The binder, a nanobody, covered a patch of ribonuclease HII from Alphaproteobacteria where a strand ran among helices. This surface offered backbone groups for hydrogen bonding, some nonpolar side chains, and a mixture of acidic and basic residues.

Target sequence: MPDFSLEARYDGPVAGVDEVGRGPMAGPVVACAVILSPGRMEPSLVAALRDSKALTARRREGLSALLRESPGVAFSLGQAEVGEIDTLNILQATFLAMRRALAGLDPAPAAVLVDGPHKIRGYEGVCEPVVRGDSRSASIAAASILAKVERDALMADLARQCPGYGWERNAGYGTADHREALARLGPTEHHRRSFRPVREELERRGLLPPSPSPSP

Starting binder sequence: EVQLVESGGGLVQPGGSLRLSCAASGFNFSNFYMSWVRQAPGKGLEWVAVISYGGSLTDYVDSVKGRFTISRDNAKKSLYLQMNSLRAEDTAVYYCARPAGGYYRLERARISVRGQGTLVTVSS

Predicted complex (target, then binder):
Amino acid sequence: MPDFSLEARYDGPVAGVDEVGRGPMAGPVVACAVILSPGRMEPSLVAALRDSKALTARRREGLSALLRESPGVAFSLGQAEVGEIDTLNILQATFLAMRRALAGLDPAPAAVLVDGPHKIRGYEGVCEPVVRGDSRSASIAAASILAKVERDALMADLARQCPGYGWERNAGYGTADHREALARLGPTEHHRRSFRPVREELERRGLLPPSPSPSP
Amino acid sequence: EVQLVESGGGLVQPGGSLRLSCAASGFNFSNFYMSWVRQAPGKGLEWVAVISYGGSLTDYVDSVKGRFTISRDNAKKSLYLQMNSLRAEDTAVYYCARPAGGYYRLERARISVRGQGTLVTVSS
Repeated sequence: MPDFSLEARYDGPVAGVDEVGRGPMAGPVVACAVILSPGRMEPSLVAALRDSKALTARRREGLSALLRESPGVAFSLGQAEVGEIDTLNILQATFLAMRRALAGLDPAPAAVLVDGPHKIRGYEGVCEPVVRGDSRSASIAAASILAKVERDALMADLARQCPGYGWERNAGYGTADHREALARLGPTEHHRRSFRPVREELERRGLLPPSPSPSP
Repeated sequence: EVQLVESGGGLVQPGGSLRLSCAASGFNFSNFYMSWVRQAPGKGLEWVAVISYGGSLTDYVDSVKGRFTISRDNAKKSLYLQMNSLRAEDTAVYYCARPAGGYYRLERARISVRGQGTLVTVSS
């Protein structure tokens, strides 16, 4: 159950950071940075963060709306675009998205708790990795919710522009429907050309030599 | 200090064109998506257009689609709005804006920083 014990270890504002969208073969990777002030949040919202594992999409959207409107929640979103993912790689693009989220956060955090085993590369502030951080830190849990809802909404918008890939349902992940559509319709500008299924389809179509840095 | 300085406004006849520019300083411009907003006399701010970090994603309010084009040059730290086929209802003060909290969809965006604005008047 996420709580505030990790945040309480620091003096000053503590930001929790998480990303969504490392695995999809289409669309950006999205990160969120969140500072929580629980004394300025409804107690029911604080309790909902503690119970936020296995949420339905509808309940996650409702929780996201409450977080966005709470005076006790400061947050900032960032992303790395498909071209940046292809130029860098997914790991470095994820760090870029996180740095962008932190750059837009007000107030500036005194410390950062980031989900996973690695510090945010290229970030000069105090940064503590938290393995399974979305189950341990309330601020990371909030960041996970906000990032997921934003990325799903972005992918639904892209689905309206590029119908037929199922992005409104699969969010760009490599489901059977998405892979079938990729083979039938071909890659779009929103497909990550460096990712194996997309690179292989481009190669089969005679459009791209093999990538030197293959991704999952 | 973060600064956004707009230019390029003026008086133009209906059907005419203007190109607005915005010079940004004091922050890492390429790490923020940017927008244009406008305020007609006696009205609140209205989102006009938004552009992503590298320019791969753009969106517009329906009333300007097909007439306005947002662009950016990250090397020059500059944001642009090409306004074609101008109408009297486009009369407003136009602001270069940095949305709060990084990337937001137009309907959810808040403004963290904006410039002083540049007046566009469309009148015969």

All structures and binding effects here were computed, and none was measured. Numbering runs sequentially along each chain, without an antibody scheme. Each design was compared with the parent sequence, meaning the best design up to that point.

## Design 1: E107T

Binder Glu107, in CDR3, had no lasting contact with the target. With E107T, predicted engagement was about the same, and the parent sequence was retained. Threonine found no steady partner either, which probably explained the indifference, although binder Ser30 lost its backbone hydrogen bond to target Arg100.

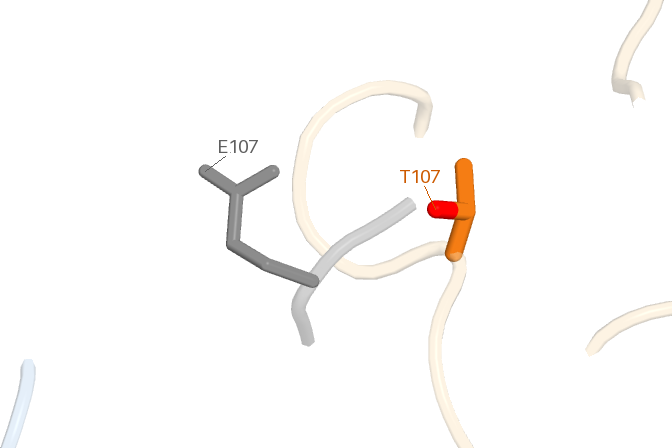
E107T, with the old binder laid onto the new pose, shows the old side chain in gray and the new in orange; target residues, blue in close-ups, are too distant to appear. These views use one predicted model apiece and draw its polar contacts as dashes; a bond that most other predictions lack is treated as absent in the text.

## Design 2: N31E

In CDR1, binder Asn31 hydrogen-bonded to target Arg100 and rested against it. N31E was predicted to preserve affinity and was not carried forward. Glutamate formed a salt bridge with Arg100 but no longer packed against it. Binder Ser30 also lost its bond to that arginine, and binder Phe32 its contact with target Ala103, so gains and losses may have cancelled.

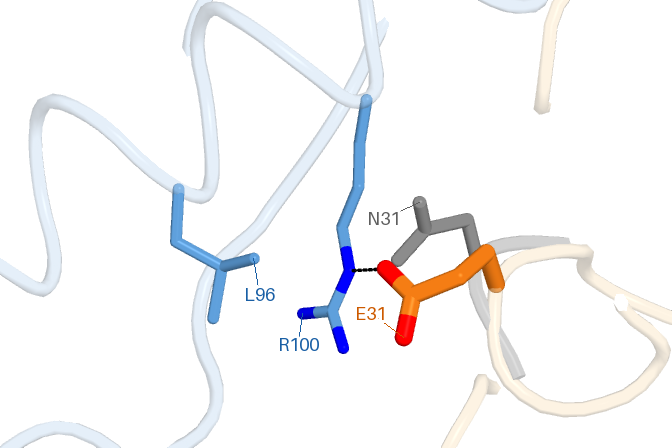
N31E beside target Leu96 and Arg100.

## Design 3: S52R

Binder Ser52, in CDR2, hydrogen-bonded to target Glu81. After S52R, the binder was expected to hold on more loosely, and the edit was dropped. No reliable pose emerged. Arginine complements glutamate in charge, but it may have been too long for a place that serine fitted.

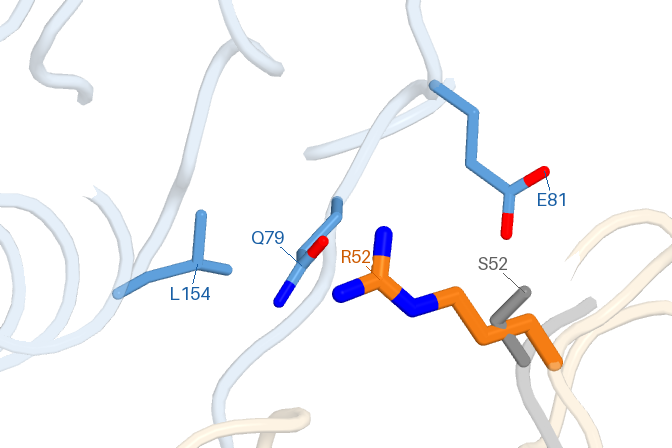
S52R with target Gln79, Glu81 and Leu154.

## Design 4: R105G

Binder Arg105, in CDR3, only grazed target Glu150, Ala153 and Asp157. Following R105G, the target was predicted to be bound less well, so arginine stayed. The variant could not be placed with confidence. Glycine may have cost an attraction to the acidic patch, or made the loop too flexible.

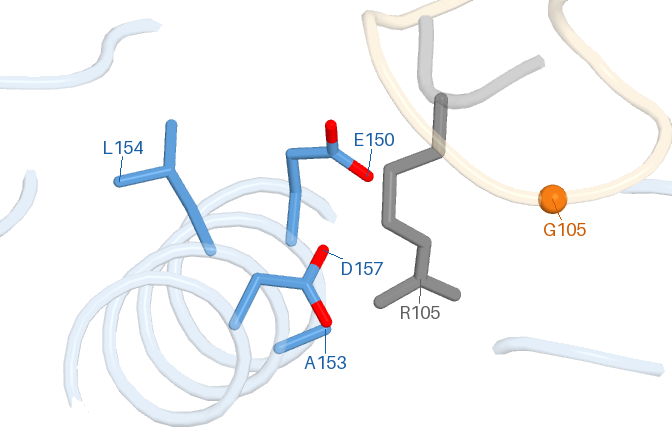
R105G, laid onto the earlier pose, near target Glu150, Ala153, Leu154 and Asp157.

## Design 5: G101L

The backbone of binder Gly101, in CDR3, hydrogen-bonded to target Ser76 and to the backbone of target Leu77. With G101L, modelled engagement was severely impaired, and the edit was discarded. The pose was uncertain, but backbone pairing draws chains close together, and there was probably too little room for a side chain as large as leucine.

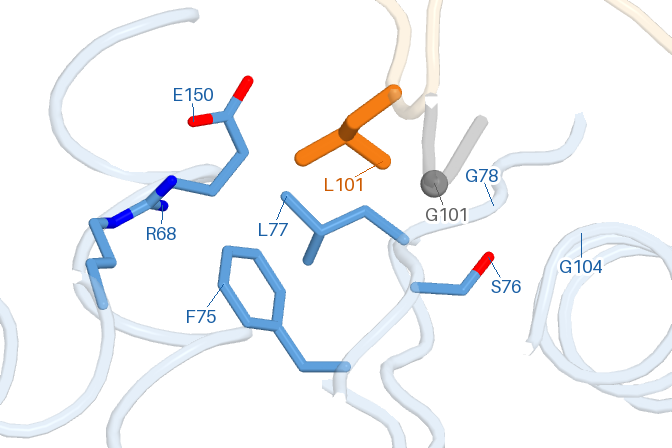
G101L, laid onto the earlier pose, among target residues including Phe75, Ser76, Leu77 and Gly78.

## Design 6: N31D

Binder Asn31 still lay against target Arg100 and hydrogen-bonded to it. N31D was predicted to enhance affinity, and this design became the parent sequence. Aspartate made a salt bridge with Arg100 while keeping the packing. Elsewhere, binder Arg105 gained a salt bridge with target Asp157 and contact with target Leu154. Since glutamate had supplied the same charge without benefit, aspartate's shorter reach probably mattered.

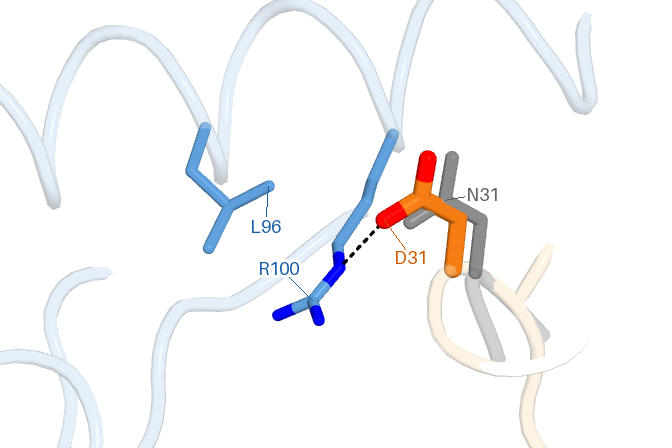
N31D beside target Leu96 and Arg100.

## Design 7: F32A

Binder Phe32, in CDR1, leaned on target Ala103. After F32A, the computed hold on the target was looser, and phenylalanine was kept. Alanine made no stable contact, and among other shifts, binder Gly101 lost its bond to target Ser76. A methyl group was probably too short to reach the helix that the ring had covered.

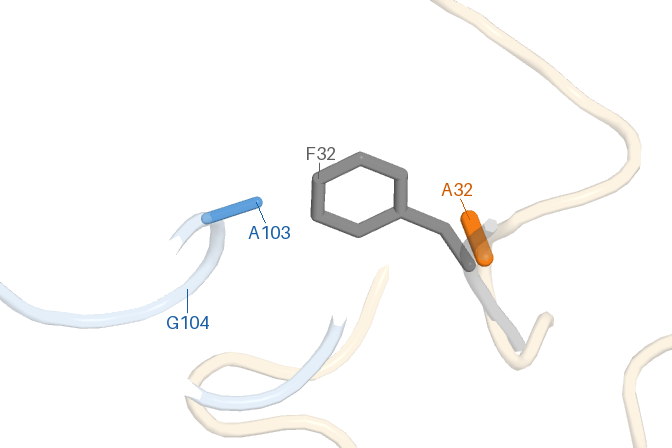
F32A opposite target Ala103 and Gly104.

## Design 8: S56R

Binder Ser56, in CDR2, hydrogen-bonded to target Glu81. Following S56R, the target was expected to be bound about as well as by the parent sequence, which stayed in place. Arginine reached target Glu189 instead, forming a salt bridge and bonding to its backbone. The new partner apparently made up for the old one.

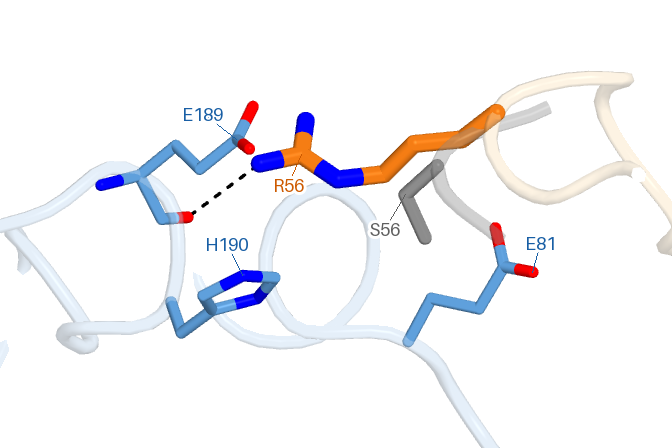
S56R with target Glu81, Glu189 and His190.

## Design 9: G101A

Binder Gly101 met target Ser76 and Leu77 through its backbone. With G101A, predicted engagement was preserved, and the edit was not adopted. Alanine kept the backbone pairing with Leu77, lost the Ser76 bond and touched target Phe75. Taken with the leucine result, this suggested room for a methyl group but not for much more.

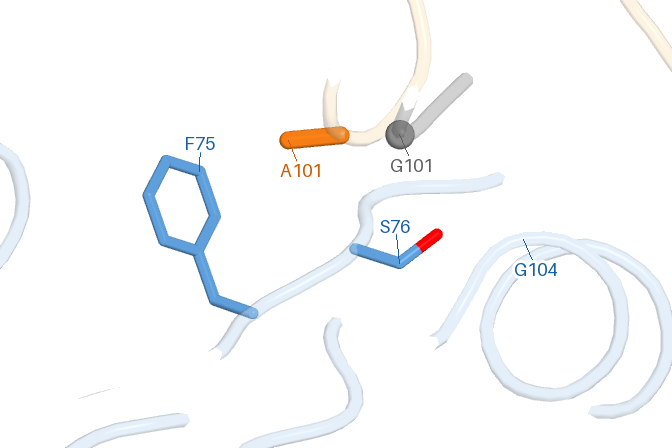
G101A near target Phe75, Ser76 and Gly104.

## Design 10: G54T

In the parent sequence, binder Gly54 of CDR2 only brushed target Glu81. G54T was predicted to raise affinity and was carried forward alongside N31D. Threonine hydrogen-bonded to Glu81 and sat against both it and target Glu84. A compact side chain with a hydroxyl donor plausibly suited this acidic spot, filling space that glycine had left empty.

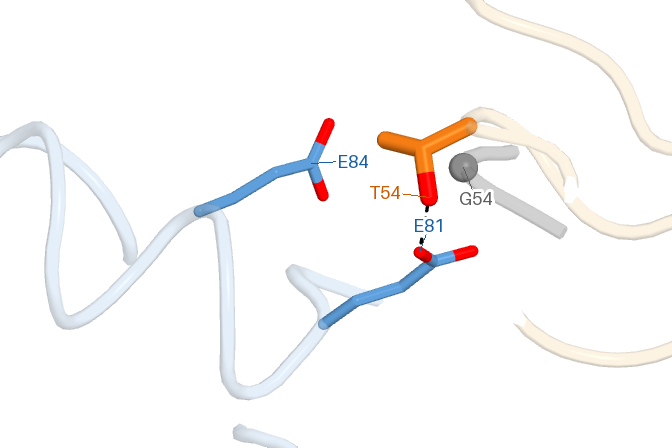
G54T beside target Glu81 and Glu84.

## Design 11: R110K

Binder Arg110, in CDR3, had no consistent partner on the target. After R110K, the modelled binder held on about as tightly, and the parent sequence was unchanged. Lysine had no such partner either, though binder Arg105 gained contact with target Ala153. Keeping the charge at a position outside the interface probably disturbed little.

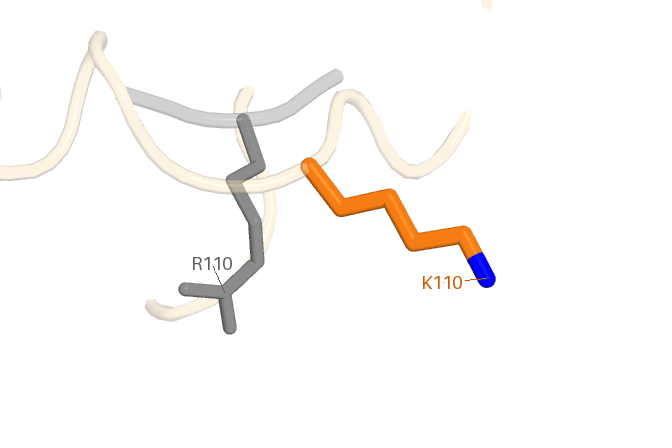
R110K, with no target residue near enough to draw.

## Design 12: Y53W

Binder Tyr53, in CDR2, hydrogen-bonded to the backbone of target Gln79 and nestled against target Gln79, Glu81 and Arg100, while its own backbone bonded to Glu81. Following Y53W, predicted binding was far worse, and the edit was rejected. Tryptophan spread onto target Leu77 and Gly78 but gave up the Gln79 bond and the Glu81 packing. Binder Asp31 also lost its salt bridge and packing with Arg100, suggesting that the larger ring upset its neighbours too.

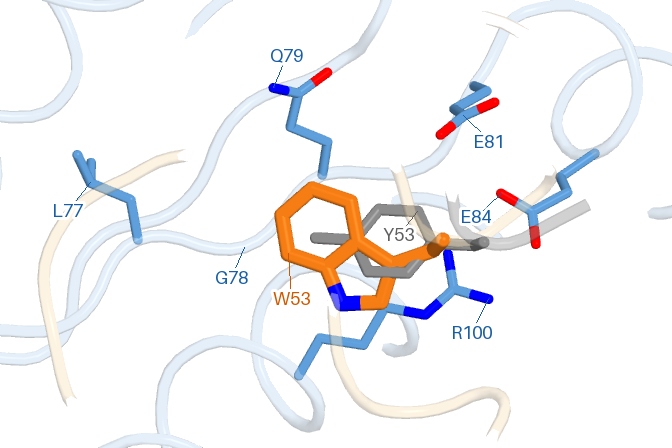
Y53W among target Leu77, Gly78, Gln79, Glu81, Glu84 and Arg100.

## Design 13: Y53E

Y53E placed an acid where binder Tyr53 had spanned target Gln79, Glu81 and Arg100. Computed engagement was impaired, so tyrosine remained. The pose shifted, and glutamate hydrogen-bonded to Gln79, though the bond to that residue's backbone was gone. Its negative charge lay close to Glu81, and repulsion probably added to the cost of losing the ring.

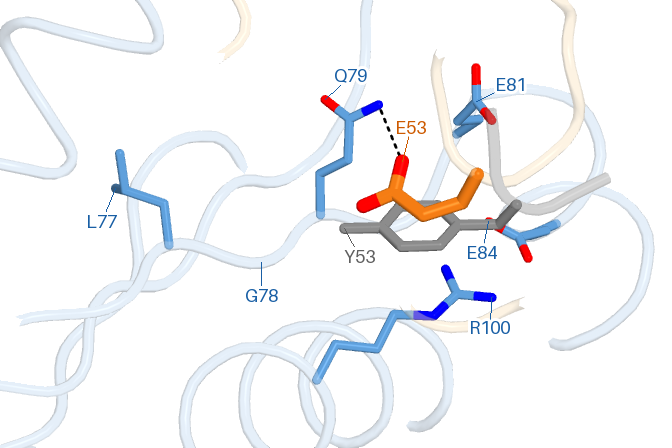
Y53E with target residues including Gln79, Glu81 and Arg100.

## Design 14: Y53H

Y53H put a smaller polar ring in place of binder Tyr53, the partner of the target's Gln79 backbone. The edit was predicted to reduce affinity and was set aside. Histidine still lay against target Gln79 and Arg100, but lacked the Gln79 hydrogen bond and the packing with target Glu81. It may have been too short to reproduce them.

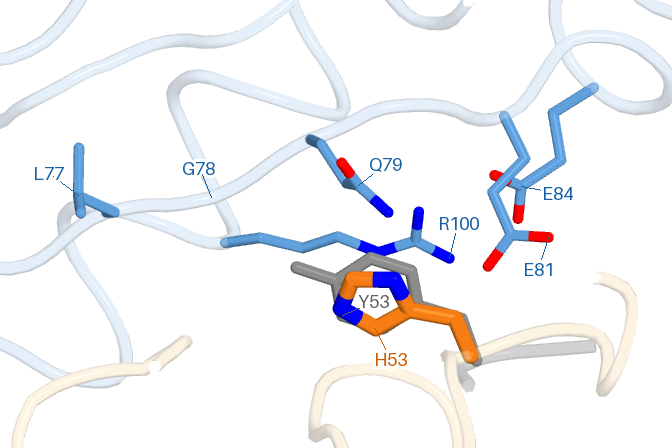
Y53H near target Gln79, Glu81, Glu84 and Arg100.

## Design 15: F32D

Binder Phe32 now covered target Ala103 and Gly104. After F32D, the binder was expected to grip more loosely, and the edit was not kept. Aspartate, like alanine before it, made no lasting contact. Both results pointed to a need for nonpolar bulk here, where a carboxylate had little to pair with.

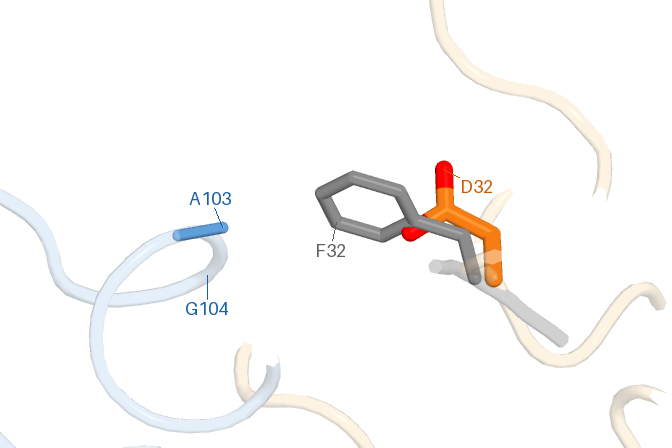
F32D opposite target Ala103 and Gly104.

## Design 16: L57S

Binder Leu57, in CDR2, made no sustained contact with the target. Following L57S, the target was predicted to be bound better, and this design became the parent sequence. Serine made no sustained contact either, so the contacts did not explain the gain.

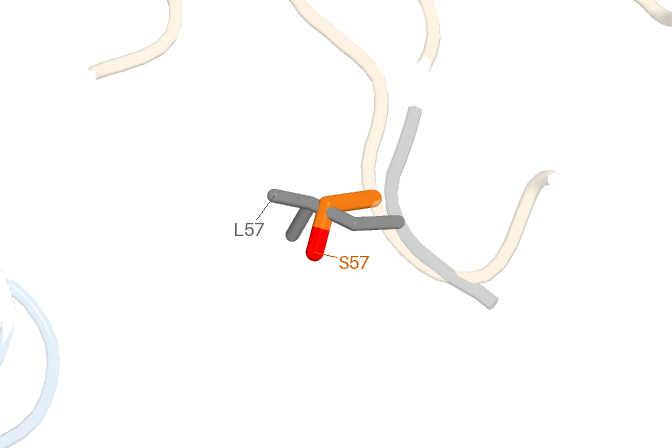
L57S, with no target residue within drawing distance.

## Design 17: Y53F

Y53F removed only the hydroxyl from binder Tyr53, which contacted target Gln79, Glu81 and Arg100. Predicted engagement was greatly impaired, and the parent sequence stood. Phenylalanine kept the packing with Gln79 and Arg100 and the backbone bond to Glu81, but lost the Gln79 hydrogen bond and the Glu81 packing. So small a chemical change strongly suggested that the hydroxyl anchored this side chain.

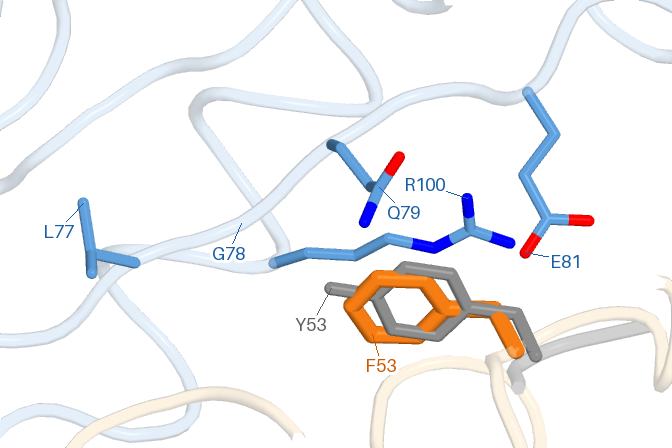
Y53F among target Leu77, Gly78, Gln79, Glu81 and Arg100.

## Design 18: Y53M

Y53M exchanged binder Tyr53, lodged among target Gln79, Glu81 and Arg100, for a flexible nonpolar side chain. It was predicted to reduce affinity sharply and was discarded. In a shifted pose, methionine touched Gln79 and Glu81 but made no hydrogen bonds and missed Arg100. Binder Arg105 also lost a salt bridge with target Glu150. Nonpolar contact alone seemed unable to replace tyrosine.

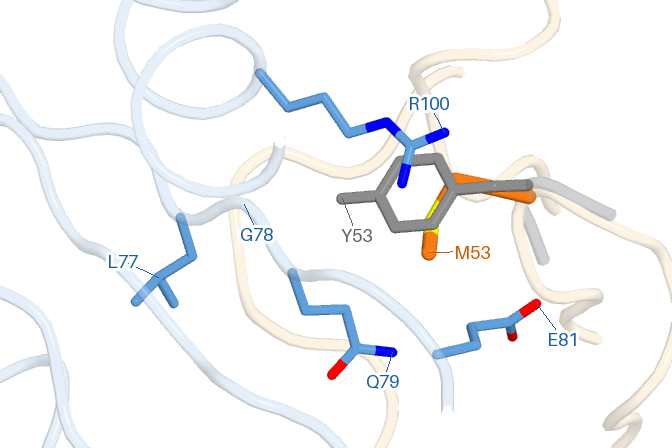
Y53M with target Leu77, Gly78, Gln79, Glu81 and Arg100.

## The final design and the target's preferences

The best design was Design 16, carrying N31D/G54T/L57S. It was predicted to bind far better than the starting binder, with moderate confidence in the modelled interface.

Final binder sequence: EVQLVESGGGLVQPGGSLRLSCAASGFNFSDFYMSWVRQAPGKGLEWVAVISYTGSSTDYVDSVKGRFTISRDNAKKSLYLQMNSLRAEDTAVYYCARPAGGYYRLERARISVRGQGTLVTVSS

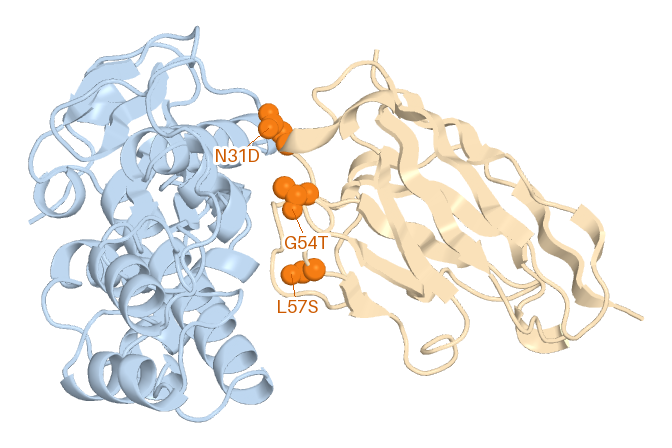
The whole final complex, with the target pale blue, the binder pale orange and the side chains that differ from the start as orange spheres.

In CDR2, the predictions favored tyrosine at binder position 53, bonded to the backbone of target Gln79. Every replacement tried lost that bond and fared worse. Around target Glu81 they favored small hydroxyl side chains, namely binder Ser52, Thr54 and Ser56, although arginine was tolerated at 56. Serine was preferred to leucine at binder position 57 for no evident reason.

In CDR1, they favored a short acid at binder position 31, facing target Arg100, and a nonpolar ring at 32, over target Ala103 and Gly104. In CDR3, they favored glycine or alanine at binder position 101 for backbone pairing with target Leu77, and arginine at 105 near the acidic helix bearing target Glu150. The edits at binder positions 107 and 110 made little difference.

The predictions argued against replacing binder Tyr53, adding large side chains at 52 or 101, putting a small or acidic residue at 32, and stripping the side chain from 105.